The surface that the binder covered on this target, a DUF1540 domain-containing protein from Bacillota, ran from a short helix across a strand and several loops. It mixed small nonpolar side chains with polar and acidic ones, and a 64-residue minibinder lay against it with two helices. All structures and binding effects described here came from computation, and none was measured.

Target sequence: MTKLNCCVESCAFNKSECCCLNNIEVGGHKAEAPTNTCCQSFEEKSEAFTNDAMEPEMHLEVACEAKNCVYNSQGMCDAEHIDIAGISASAIGETLCATFHCE

Starting binder: QSKEERHLERSIENLEAELEEVKAKLAAIKSKKSKKTKSLANQIRILEEAIARLKARLERERQA

At the outset, the binder's first helix reached from the target's E80 and H81 to its A33, P34 and T35. The second helix met the target's D83, I87, E94 and L96, among others. Each round mutated the incumbent, the best design so far, and was judged against it.

Round 1 tried L54F, in the binder's second helix, and it ranked higher. The leucine had rested against the target's D83, while phenylalanine kept that contact and also reached A98. The larger ring probably filled space that leucine left open. F54 was carried forward.

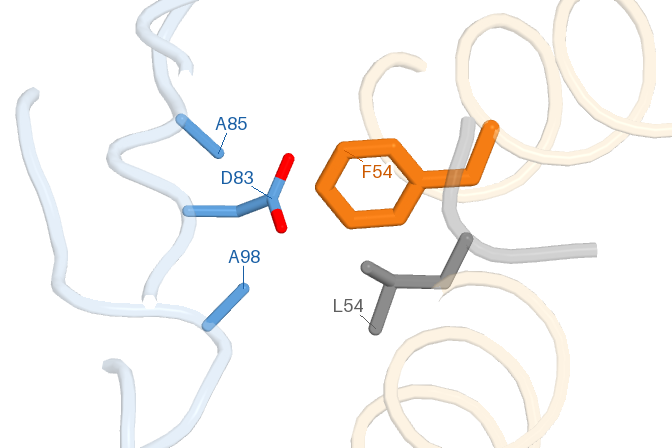
L54F beside the target's D83, A85 and A98, with the old side chain in gray, the new one in orange and target residues in blue. Dashes in these pictures mark polar contacts in a single prediction; a bond that most other predictions lack is treated as absent in the text.

In round 2, H7Y in the first helix was predicted to be harmless, with no real gain. Histidine already formed hydrogen bonds to the target's H81 and D83. Tyrosine bonded to D83 and T99 and lay against H81, but the bond to H81 went, as did one from the binder's N14 to the backbone of A98. The exchange seems to have evened out, and H7 stayed.

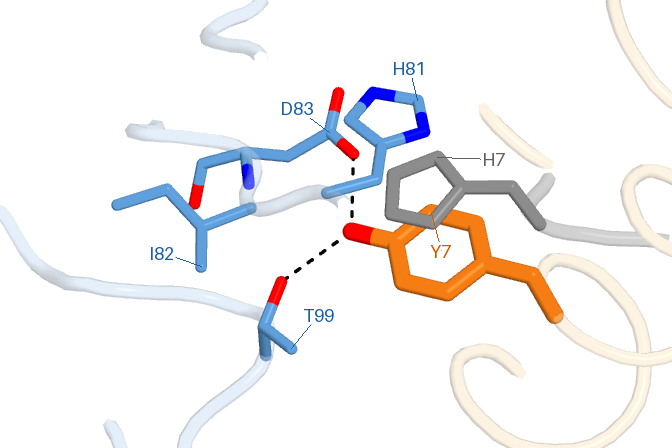
H7Y with the target's H81, I82, D83 and T99.

Round 3 combined R53D with F54L, and the pair was predicted to impair binding. Aspartate stayed against the target's C7 and I87 but lost arginine's salt bridges to E9 and E17, putting a negative charge near those glutamates. Leucine gave up the contact with A98. Either mutation could have contributed, and neither was kept.

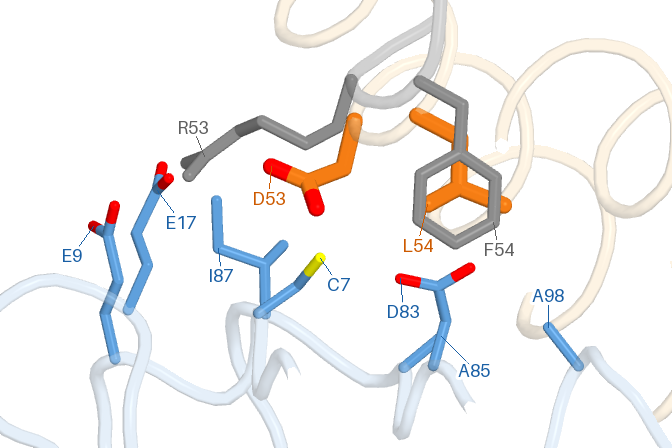
R53D and F54L among the target's C7, E9, E17, D83, A85, I87 and A98.

A50K, in round 4, ranked far lower. The alanine, in the second helix, had only grazed the target's A85, and with lysine there the binder could not be placed reliably. A residue with little contact can still matter by being small, and there was probably no room here for a long, charged side chain.

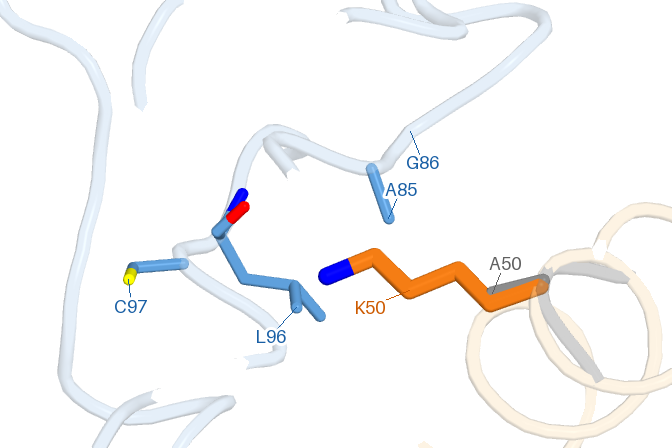
A50K, laid onto the earlier design's pose, near the target's A85, G86, L96 and C97.

Round 5 made the mutation R53N, which was predicted to improve binding. Asparagine gave up the salt bridges to the target's E9 and E17 and the contact with C7, keeping only I87. Nearby, the binder's E49 gained a hydrogen bond to the target's S88. The contacts do not fully explain the gain, though exposed salt bridges often contribute little because water competes for both charges. This variant became the incumbent.

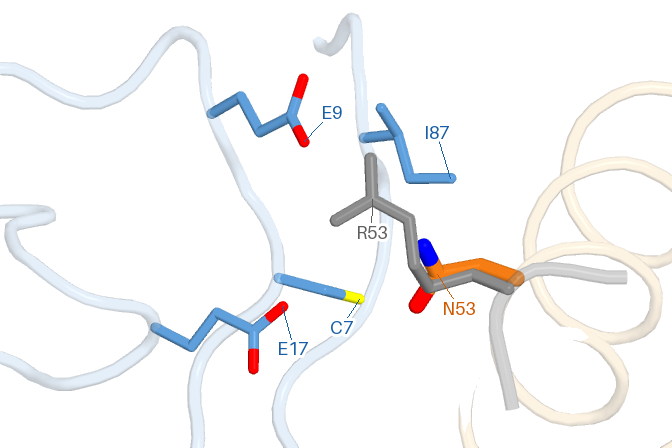
R53N with the target's C7, E9, E17 and I87.

With F54V, round 6 produced what was expected to be a much weaker binder. Where the ring had covered the target's D83 and A98, valine hardly reached A98. In the first helix, H7 and N14 also lost hydrogen bonds to D83 and A98, respectively. The short side chain likely left a gap that loosened the fit of both helices.

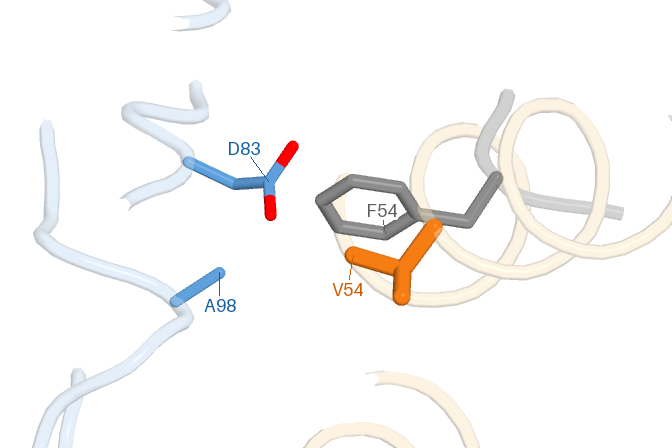
F54V next to the target's D83 and A98.

Round 7 paired K3R with A50F and was predicted to be severely damaging. No dependable binding arrangement emerged, so there were no new contacts to examine. Arginine preserves the charge that lysine used in its salt bridge to the target's E80, which makes the bulky ring at position 50 the likelier culprit. That would fit the A50K result, although neither mutation was tested alone.

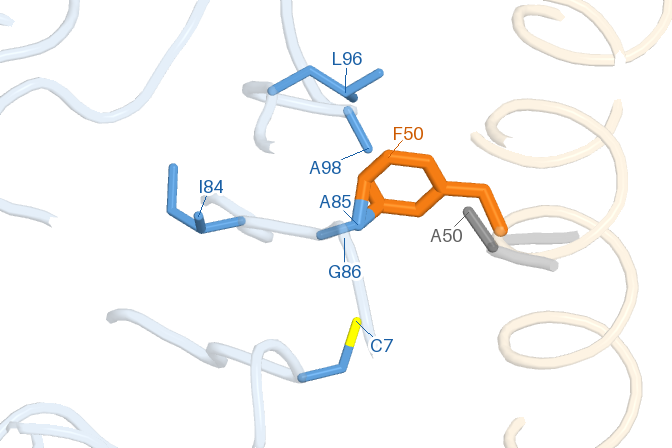
A50F amid the target's C7, I84, A85, G86, L96 and A98.

The mutation in round 8 was L15M, in the first helix, and it ranked lower. Leucine had touched both P34 and A98 of the target, whereas methionine held only A98. Both side chains are hydrophobic, so shape probably decided the matter, with branched leucine spanning the two partners better than a slender, flexible chain.

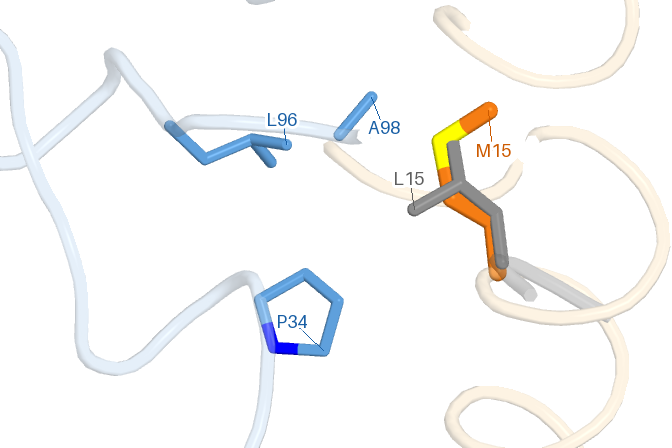
L15M with the target's P34, L96 and A98.

Round 9 introduced K3Y and H7E, together predicted to be harmful. Tyrosine lost the salt bridge to the target's E80 and merely brushed E80 and H81. Glutamate lost histidine's hydrogen bonds to H81 and D83, and its negative charge would be a poor match for D83. The round could not separate these effects, and the incumbent stood.

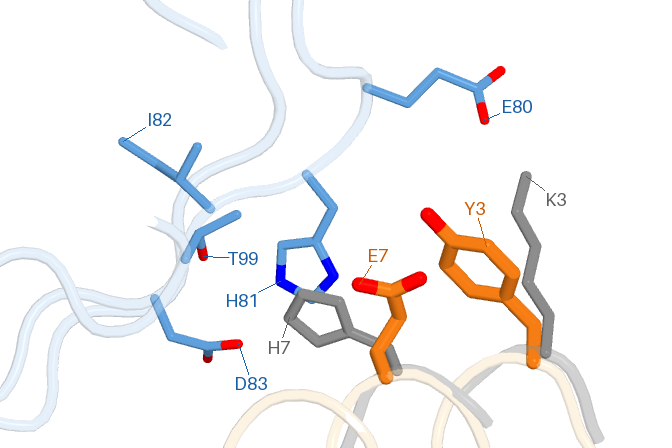
H7E and K3Y along the target's E80, H81, I82, D83 and T99.

I46H, tried in round 10, was predicted to impair binding greatly. The isoleucine, in the second helix, had leaned on the target's E94, close to L96. With histidine, the position of the binder became uncertain. A flat, polar ring may have been a poor substitute for a branched hydrocarbon against L96 and the nonpolar stem of E94.

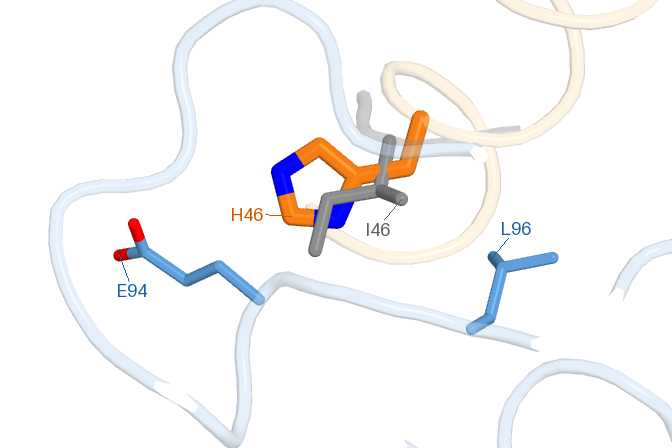
I46H near the target's E94 and L96.

Round 11 reversed a charge with K3E, and this was predicted to be tolerated, ranking about level with the incumbent. The salt bridge to the target's E80 vanished, and glutamate found no lasting partner. That bridge at the tip of the first helix therefore seemed dispensable, which points toward H7E as the costlier mutation in round 9. K3 was retained.

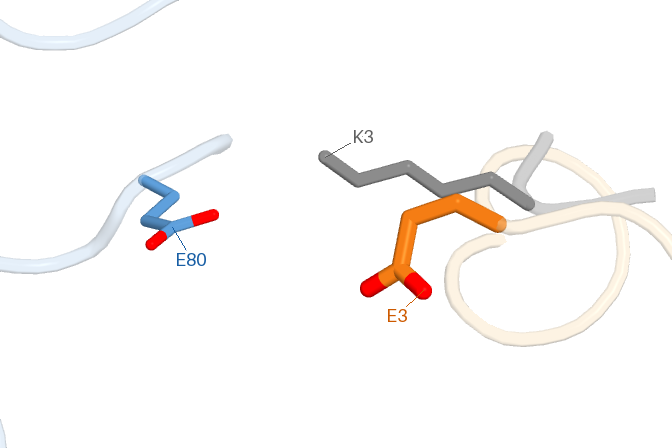
K3E and the target's E80.

Round 12 tested F54L on its own, and the variant ranked lower. Leucine again touched the target's D83 without reaching A98, and the binder's N14 and E49 lost hydrogen bonds to A98 and S88. This mirrored round 1, now with asparagine at position 53. For filling this space, the predicted order was phenylalanine, then leucine, then valine.

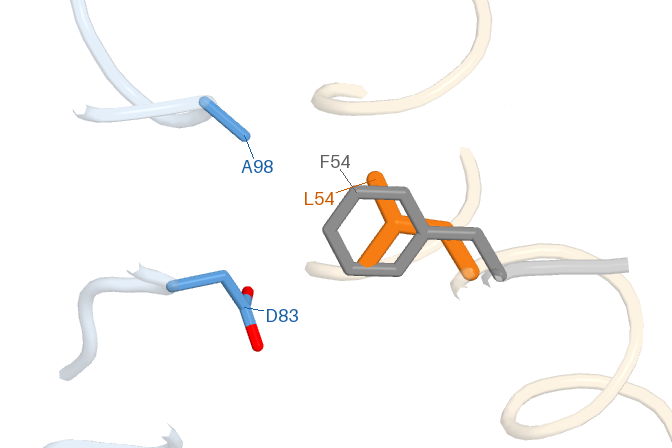
F54L beside the target's D83 and A98.

In round 13, E18I and N42K gave a design expected to be a weaker binder. The binder's E18 had lain across the target's A33, P34 and T35, with hydrogen bonds to both the backbone and side chain of T35. Isoleucine cannot form such bonds and touched only P34. Lysine turned a faint contact with the target's E94 into a salt bridge, but the binder's R45 lost its own bridge to that residue. The missing bonds to T35 are a plausible cause, though the pair leaves this unproven.

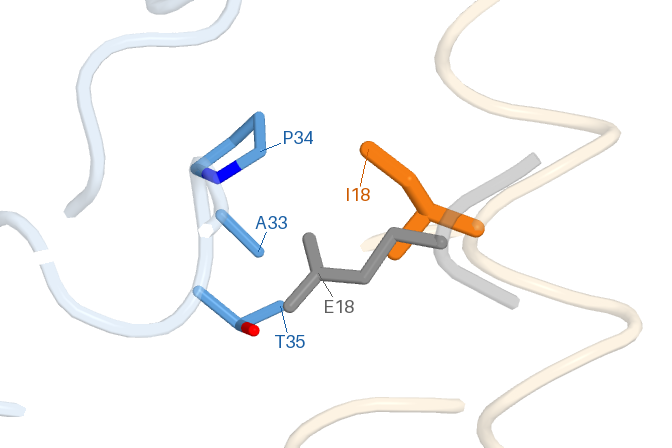
E18I with the target's A33, P34 and T35.

Round 14 put N14Y together with I46H and ranked far lower. The binder's N14 had made hydrogen bonds to the target backbone at A98 and F100, and I46 had rested on E94. The variant had no trustworthy placement on the target. Since I46H alone had done the same, little could be learned about tyrosine at position 14.

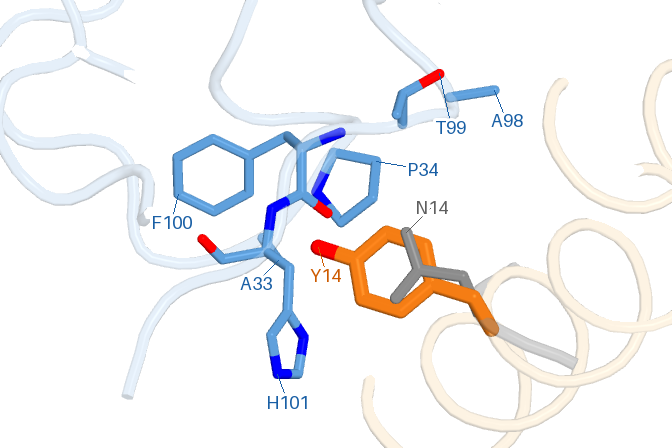
N14Y, laid onto the earlier design's pose, near the target's A33, P34, A98, T99, F100 and H101.

S11I and Q43N came in round 15 and were jointly predicted to be advantageous. Serine, in the first helix, had scarcely met the target's D83. Isoleucine settled against D83 and A98, the same residues covered by the binder's F54, which now reached A85 as well. In the second helix, asparagine kept glutamine's contact with the target's T35. A fuller hydrophobic cluster around A98 is an appealing explanation, but S11I was not isolated. Both mutations were carried forward.

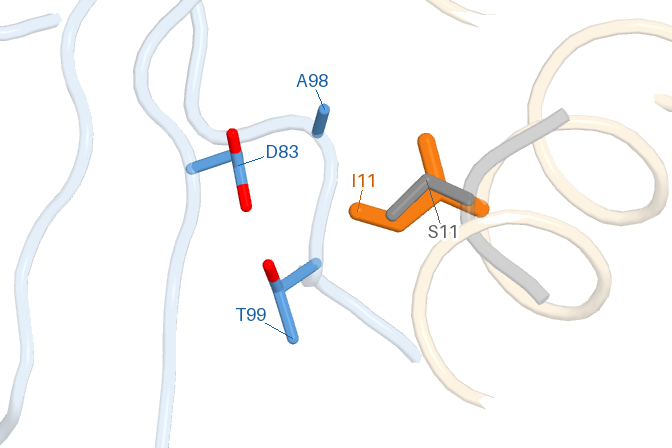
S11I with the target's D83, A98 and T99.

Round 16 brought V22T and N53H, a combination predicted to be helpful. Neither valine nor threonine at position 22 had steady contact with the target. Histidine kept asparagine's contact with the target's I87 and added C7, perhaps offering a broader surface without arginine's length and flexibility. An indirect effect of T22 could not be excluded, and both mutations joined the incumbent.

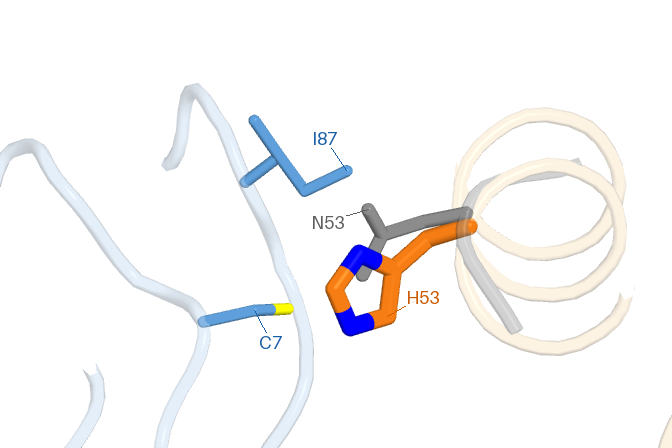
N53H with the target's C7 and I87.

Round 17 tried E18T with F54R, and the result was expected to be a far weaker binder. Threonine touched the target's P34 but lost the hydrogen bonds to T35. Arginine made a salt bridge to D83 and a hydrogen bond to the backbone of I84, and it touched C7 and A85, yet it abandoned A98. The binder's H7 also lost its bond to D83, and L15 slipped off P34. The new polar contacts apparently could not repay these losses, though the damage cannot be divided between the two mutations.

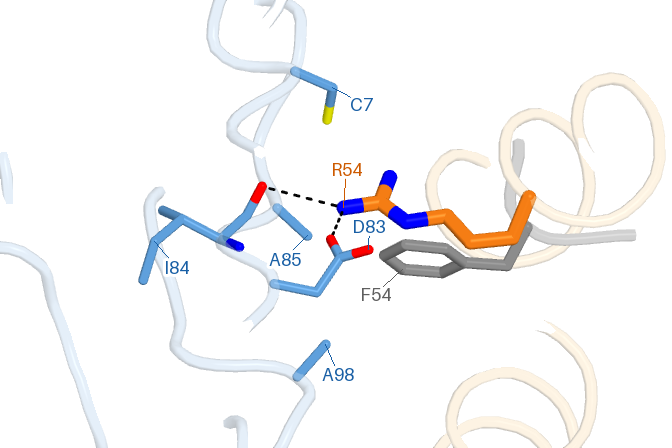
F54R among the target's C7, D83, I84, A85 and A98.

The best design overall was the one from round 16. It carried S11I, V22T, Q43N, R53H and L54F relative to the start, ranked far higher than that design, and had a confidently predicted interface.

Final binder: QSKEERHLERIIENLEAELEETKAKLAAIKSKKSKKTKSLANNIRILEEAIAHFKARLERERQA

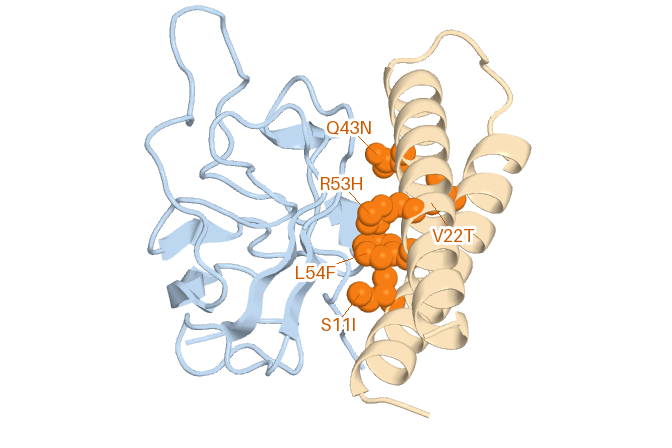
The whole final complex, with the target in pale blue, the binder in pale orange and the side chains that differ from the start as orange spheres.

For this target, the predictions favor a binder that covers the region around the target's A98 with well-fitted hydrophobic side chains. The firmest evidence supports phenylalanine at binder position 54, over D83, A85 and A98, and leucine at 15, spanning P34 and A98. Isoleucine at 11 completed that cluster, though it was only tested in a pair. The predictions also favor isoleucine at 46 against the target's E94, a small alanine at 50, and asparagine or histidine at 53 beside the target's I87.

Around this core, the modelled interface favors keeping the binder's polar contacts: H7 to the target's H81 and D83, where tyrosine also served, and E18 to T35, which was only ever replaced alongside another mutation. The binder's N14 also bonded to the target backbone, and R45 and R57 paired with E94 and D83, but their individual worth was not established. The predictions argue against bulk at 50, histidine at 46, methionine at 15 and smaller side chains at 54. They also caution against adding charges merely because the target is acidic, since salt bridges from positions 3 and 53 could be given up at no predicted cost.